# Side-chain replacements in a minibinder against an S4 domain protein

The starting design was a 68-residue minibinder that laid two helices across the strands and neighbouring loops of its target, an RNA-binding S4 domain-containing protein from Mycoplasmatota. All structures and outcomes described here came from computation, and none from experiment.

Target sequence: MKIEIYGEEIKLSQFLKKTSLCRTGGLTKYFLKVHNVRINDKEAPGRNAKIKVGDVVWIDDQVYIIKKAPQDNISKSN

Starting binder sequence: SQEEFLQEVIETFENYRRKVKKKKGESGKEAKESLIRMIKRLLKKMDKRSRNYRRLKRLLRRVKRIRN

Predicted structure:
């Protein structure tokens, strides 16, 4: 699954909310206990772990690639 | 499409390979092994007859030949 982020990085907690895998911050801690979460094949150290553009995120058997969203300043979607 | 997504994943792994080639010592060896594991994990899920499977297999061989 391709995930586009605004800026160069996003916190794991924000990523989990963005992808609708977690609804609240309280559930993030539980989610990390129950699911296997890796950033570039390293276990995520916690909810504040940083995910950068170009990273690969593994959540159990699902793979996510992180892309930079198009620049807003040039976009015609005013 | 799933094929377009897999092409983007392979490109991401290629960029990762370039970073691994620049690393030295134990950090480089660890990064190399991490990339190998990720590639193998993806290969398990792919259609072995696909062009992208063959591309990823070739990438795996190039990663294994990295000297750290």
């Amino acid at each position: 699954m391709k995930i586009e982020i605004y800026g160069e990085e996003i916190k794991l907690s924000q990523f989990l909310k963005k992808t609708s895998l977690c609804r609240t911050g309280g559930l993030t801690k539980y989610f990390l206990k129950v699911h296997n979460v890796r950033i570039n094949d390293k276990e995520a150290p916690g909810r504040n772990a940083k995910i950068k553009v170009g990273d690969v995120v593994w959540i159990d058997d699902q793979v996510y690639i992180i892309k930079k969203a198009p620049q807003d300043n040039i976009s015609k979607s005013n | 499409s799933q094929e377009e997504f897999l092409q983007e994943v392979i490109e991401t792994f290629e960029n990762y390979r370039r970073k691994v080639k620049k690393k030295k010592g134990e950090s480089g060896k660890e990064a190399k092994e991490s990339l190998i594991r990720m590639i193998k994990r993806l290969l398990k899920k792919m259609d072995k007859r696909s062009r992208n499977y063959r591309r990823l297999k070739r990438l795996l061989r190039r990663v294994k030949r990295i000297r750290n």

On binder helix 1, F5 rested against target M1, V63 and I65, V9 against target I65, and F13 against target V56. At the edges of this hydrophobic patch, E8 formed salt bridges with target K2 and K67, and Y16 leaned on target N40.

On binder helix 2, S34, R37, M38 and R41 surrounded target D41, with both arginines forming salt bridges to it. M38 also met target N40 and W58, R41 lay against target W58, and K45 hydrogen-bonded to the backbone of target D61.

Each candidate was built on the working design, meaning the best so far, and compared with it.

## 1. F5A

F5A was predicted to be deleterious. The phenylalanine had covered target M1, V63 and I65, and with alanine there the binder could not be placed reliably. A methyl group was probably too small to cover this nonpolar surface.

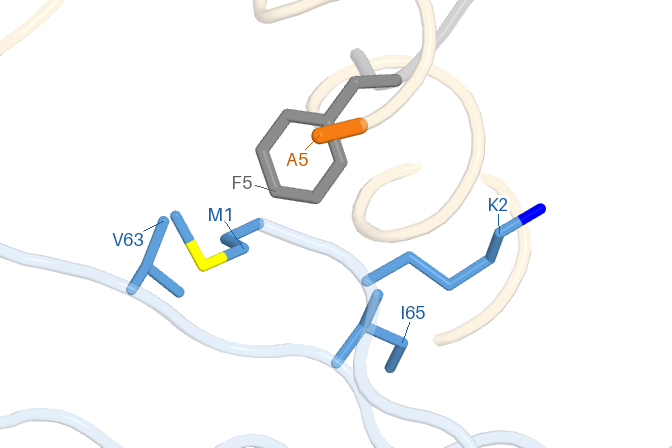
F5A near target M1, K2, V63 and I65, with the old side chain in gray, the new one in orange and target residues in blue. The close-ups each come from a single predicted structure, whose polar contacts are dashed; a bond that most other predictions lack is treated as absent in the text.

## 2. F13L+R37N+M38Y

The candidate carrying F13L+R37N+M38Y ranked far lower, and its position on the target was uncertain. It altered the ring on target V56, the salt bridge to target D41 and the methionine against target N40, D41 and W58 all at once, so no single replacement could be blamed.

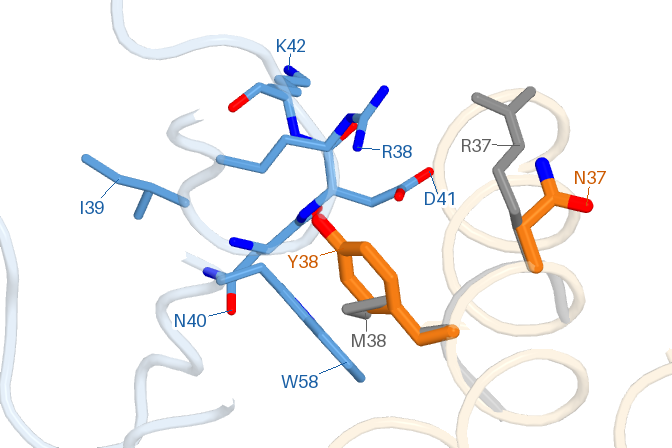
M38Y and R37N laid onto the earlier design's pose, with target R38, I39, N40, D41, K42 and W58.

## 3. R41F

With R41F, the design was much less likely to bind, by the model. The arginine had paired with target D41 and lain against target W58, though close to the like charge of target R38. Phenylalanine removed that charge, yet no dependable complex emerged, suggesting that the arginine's contacts outweighed any repulsion.

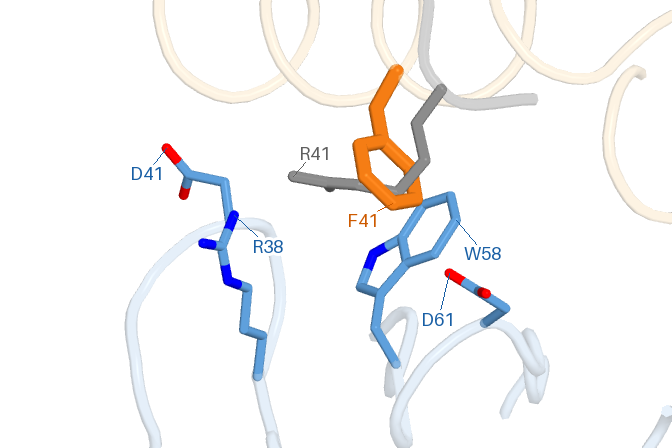
R41F with target R38, D41, W58 and D61.

## 4. R37L

R37L was expected to give a much weaker binder. Leucine could not reproduce the salt bridge to target D41, and the model found no convincing arrangement of the two chains. The target's carboxylate probably needed a polar partner here.

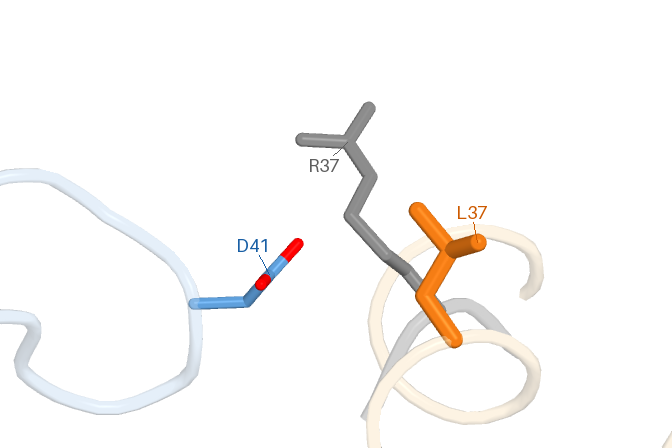
R37L beside target D41.

## 5. R41D

Reversing a charge with R41D lowered the ranking. Aspartate might have complemented target R38, but it could also have repelled target D41, and it lacked the long chain that had lain on target W58. The modelled complex was too uncertain to separate these effects.

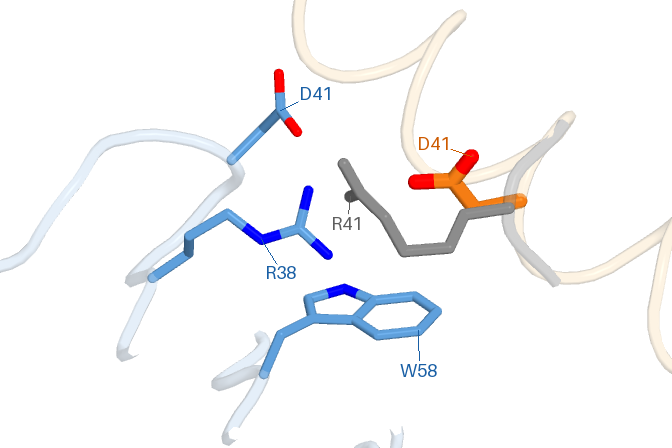
R41D with target R38, D41 and W58.

## 6. F5E

F5E made binding less likely, by the model, and left no trustworthy placement. A carboxylate was a poor chemical match for target M1, V63 and I65. Together with the alanine result, this pointed to a need for hydrophobic bulk at binder position 5.

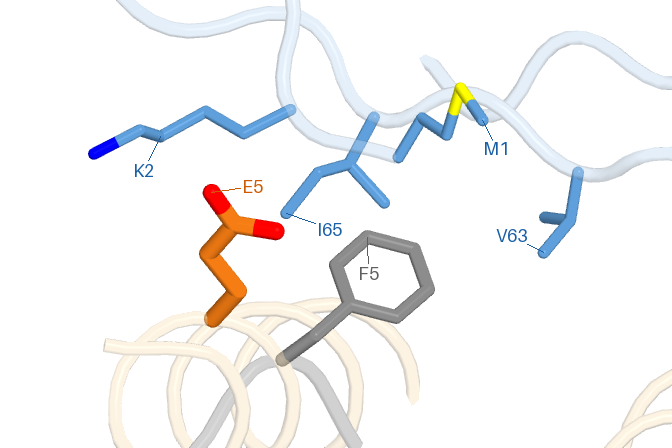
F5E with target M1, K2, V63 and I65.

## 7. Y16Q

Y16Q was predicted to be strongly beneficial. Where tyrosine had simply rested on target N40, glutamine hydrogen-bonded to that residue and to the backbone of target G54. A flexible amide apparently suited this polar rim better than an aromatic ring. The candidate became the working design.

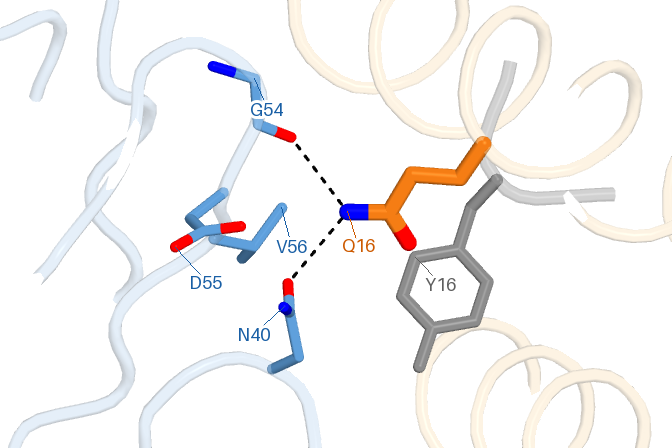
Y16Q with target N40, G54, D55 and V56.

## 8. T12E

Adding T12E gave a candidate that ranked far below the new working design. Threonine had only grazed target G54, D55, V56, I65 and K67, whereas glutamate pressed against target G54 and formed a salt bridge with target K67. These gains did not explain the result. Confining a larger, charged group near target D55 may have cost more than the bridge returned.

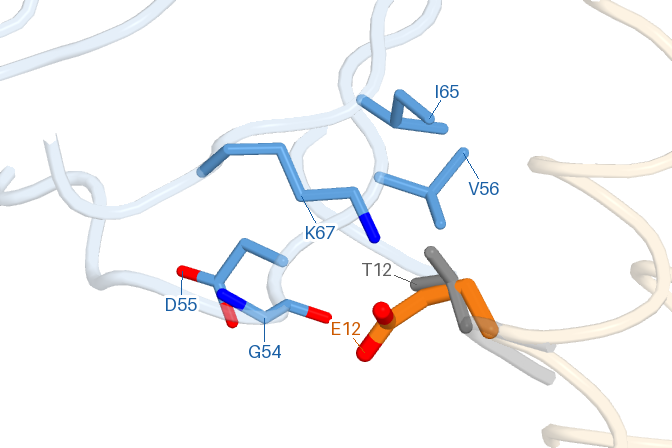
T12E with target G54, D55, V56, I65 and K67.

## 9. E8I

A much weaker binder was expected from E8I. Isoleucine reached target I65 but gave up the glutamate's packing and salt bridges with target K2 and K67. Charge pairing with those lysines appeared to matter more than extending the hydrophobic patch.

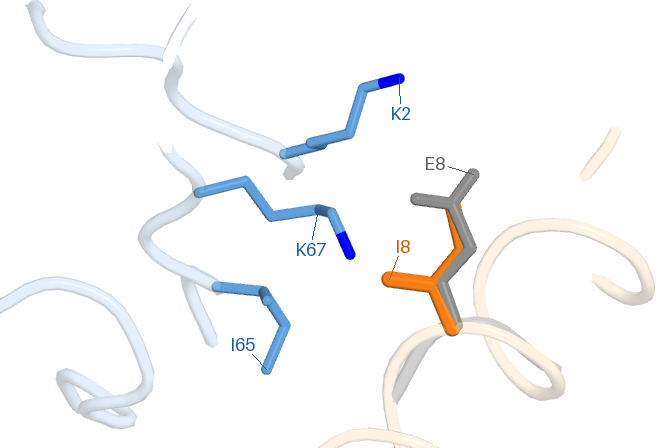
E8I with target K2, I65 and K67.

## 10. S34W

The prediction for S34W was strongly deleterious. Serine had sat directly against target D41, and the tryptophan variant could not be positioned with any certainty. The indole was probably too large for the space beside that target loop.

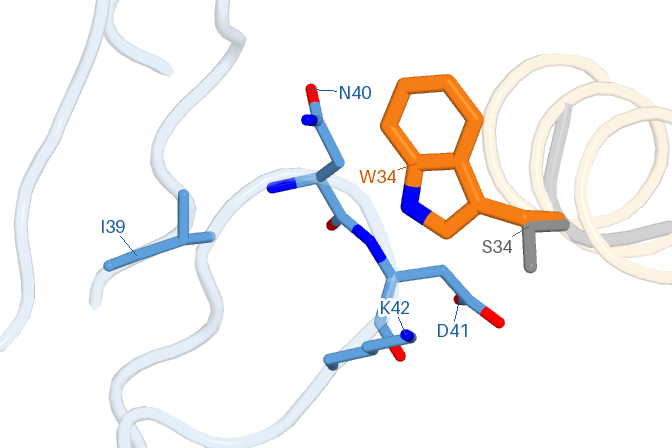
S34W laid onto the earlier design's pose, with target I39, N40, D41 and K42.

## 11. T12H+S34A+R37N

T12H+S34A+R37N left the design far less likely to bind, by the model. It put a ring where threonine had lightly brushed the target strands, and changed the serine and arginine facing target D41. With no reliable complex and three simultaneous replacements, the cause remained unresolved.

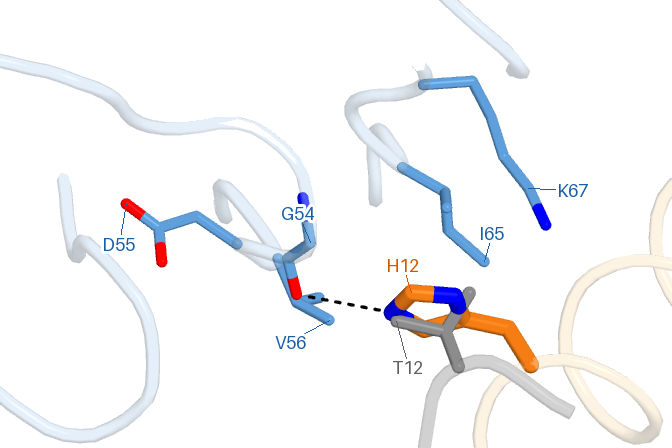
T12H with target G54, D55, V56, I65 and K67.

## 12. S34Y

S34Y ranked far lower than the working design. As with tryptophan, exchanging the serine next to target D41 for an aromatic residue left the binding arrangement undefined, which supported the idea that room was limited there.

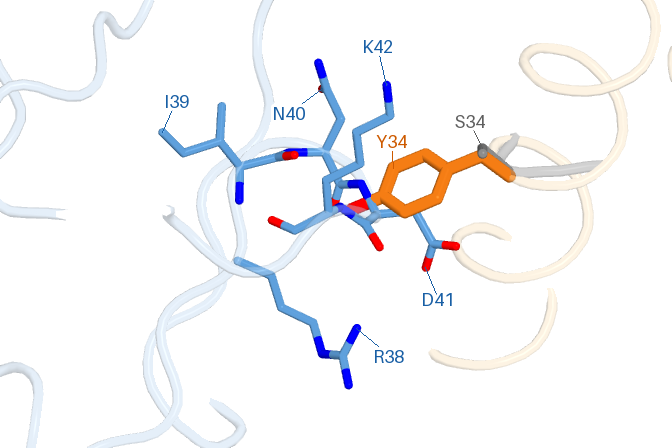
S34Y laid onto the earlier design's pose, with target R38, I39, N40, D41 and K42.

## 13. V9M

The V9M candidate was expected to be a far weaker binder. Methionine kept valine's contact with target I65 and added target V63. However, binder E8 lost its packing and salt bridge with target K2 and settled against target I65. The longer side chain may have disturbed the seating of helix 1 at its neighbour's expense.

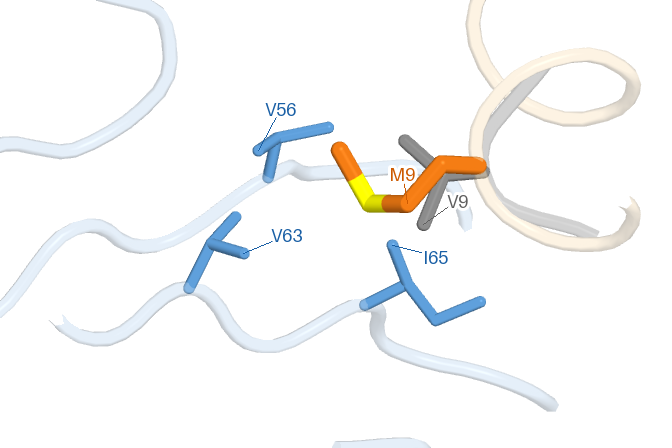
V9M with target V56, V63 and I65.

## 14. S34A

On its own, S34A was predicted to be beneficial. Alanine only skimmed target N40 and D41, but binder M38 gained contact with target V56, and binder K45 with target W58. Trimming the side chain plausibly let helix 2 sit more snugly, consistent with the poor showing of the aromatics. S34A joined Y16Q in the working design.

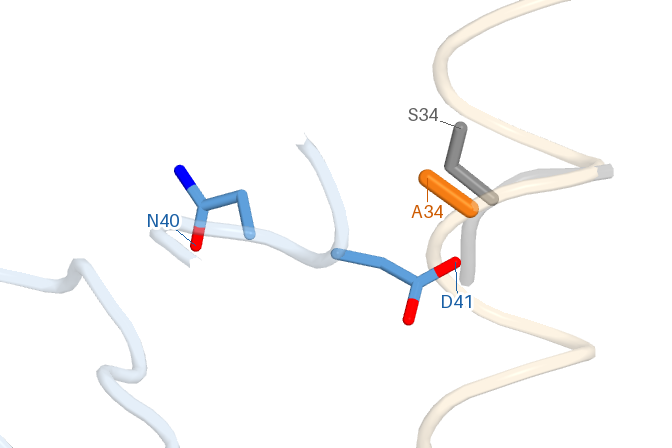
S34A beside target N40 and D41.

## 15. K48P

K48P was predicted to be neutral and was not carried forward. Neither lysine nor proline at this binder loop position made lasting contact with the target. Binder R41 switched its salt bridge from target D41 to target D61, with little apparent consequence.

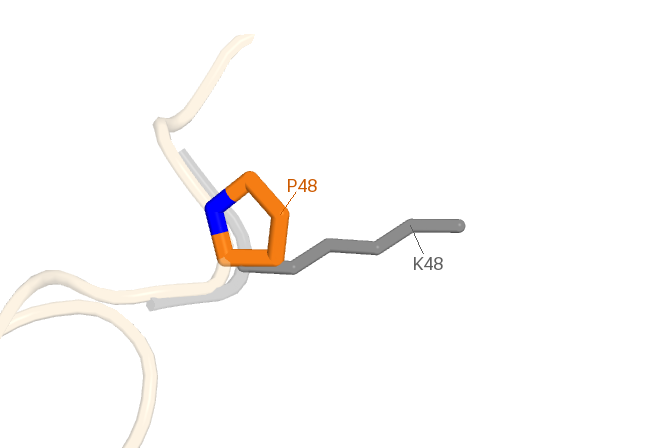
K48P, with no target residue close enough to be drawn.

## 16. R17Y+R37N+M38Q

R17Y+R37N+M38Q ranked higher, and all three replacements entered the working design. Binder position 17 had no persistent target contact before or after. N37 hydrogen-bonded to target D41 in place of the arginine's salt bridge. Q38 stayed against target N40 and D41, lost methionine's contact with target V56, and gained packing and a hydrogen bond with target W58. Elsewhere, binder E8 gained packing against target K67, while binder T12 and K45 lost theirs against target I65 and W58, respectively.

The new hydrogen bonds offered a plausible explanation, but no replacement was isolated. R37N had also appeared in two candidates that ranked far lower, so either its partners caused those losses or its effect depended on context.

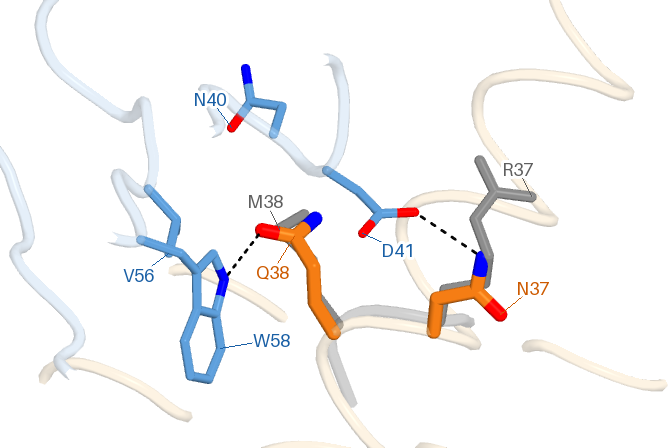
M38Q and R37N with target N40, D41, V56 and W58.

## 17. Q16V

By the model, the Q16V candidate was less likely to bind. Valine scarcely reached target G54 and could not make glutamine's hydrogen bonds to target N40 and the G54 backbone. Binder E8 also lost its packing against target K67. The result supported a role for hydrogen bonding at binder position 16.

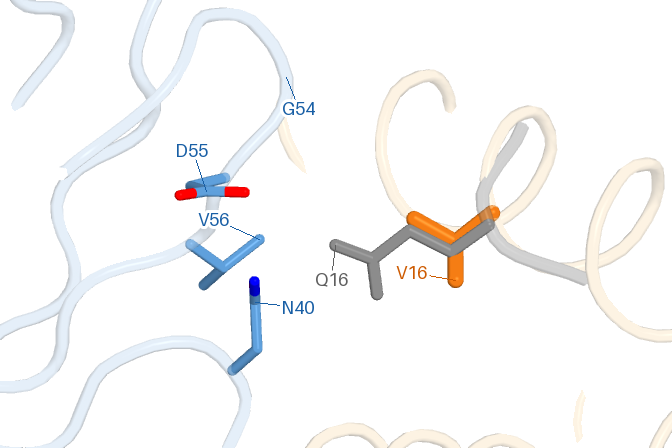
Q16V with target N40, G54, D55 and V56.

## 18. Q38S

Q38S was predicted to be strongly deleterious. Serine made only glancing contact with target N40, D41 and W58, and the hydrogen bond to W58 disappeared, as did binder E8's packing against target K67. New packing of binder N37 against target D41, and of binder L42 and K45 against target W58, did not compensate. Serine was polar but probably too short for this site.

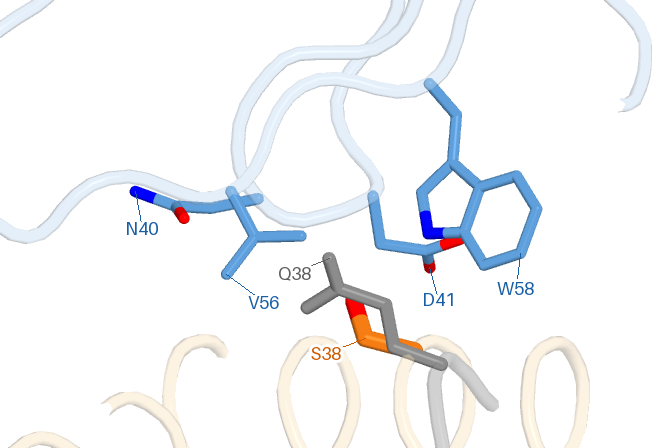
Q38S with target N40, D41, V56 and W58.

## The final design and what the target favored

The best design was candidate 16, which carried Y16Q+R17Y+S34A+R37N+M38Q. It ranked far higher than the starting design, and its interface was predicted with confidence.

Final binder sequence: SQEEFLQEVIETFENQYRKVKKKKGESGKEAKEALINQIKRLLKKMDKRSRNYRRLKRLLRRVKRIRN

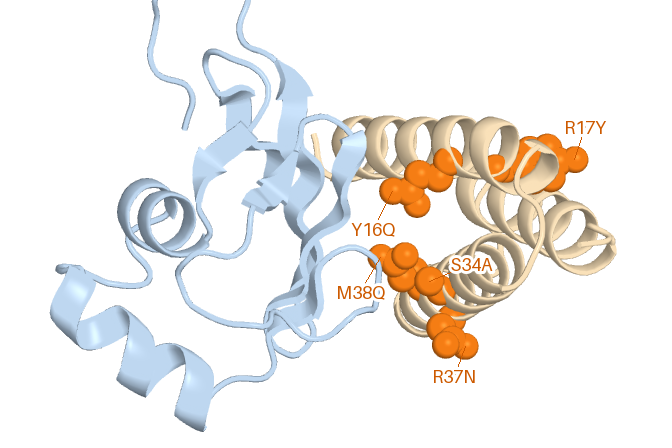
The whole final complex, with the target in pale blue, the binder in pale orange and the side chains that differ from the start as orange spheres.

On binder helix 1, the predictions favored a hydrophobic centre with polar edges. That meant a large nonpolar residue at position 5 over target M1, V63 and I65, and a compact one at position 9 against target I65. F13 remained on target V56 but was never varied alone. At the edges, they favored glutamate at position 8 for target K2 and K67, and glutamine at position 16 for target N40 and the G54 backbone.

On binder helix 2, they favored a very small residue at position 34, a polar partner for target D41 at position 37, and a side chain at position 38 long enough to reach target N40, D41 and W58. Asparagine and glutamine filled the latter two roles in the best combination. Arginine was preferred at position 41, against target W58, although its salt bridge to target D41 was absent from the final model. K45 kept its hydrogen bond to the backbone of target D61 and was not varied.

The predictions argued against aromatics at binder position 34, shortening at 5 or 38, methionine at 9, acids at 5, 12 or 41, and nonpolar replacements at 8, 16, 37 or 41. Extra contacts from a larger side chain, as at positions 9 and 12, were not enough to improve predicted binding.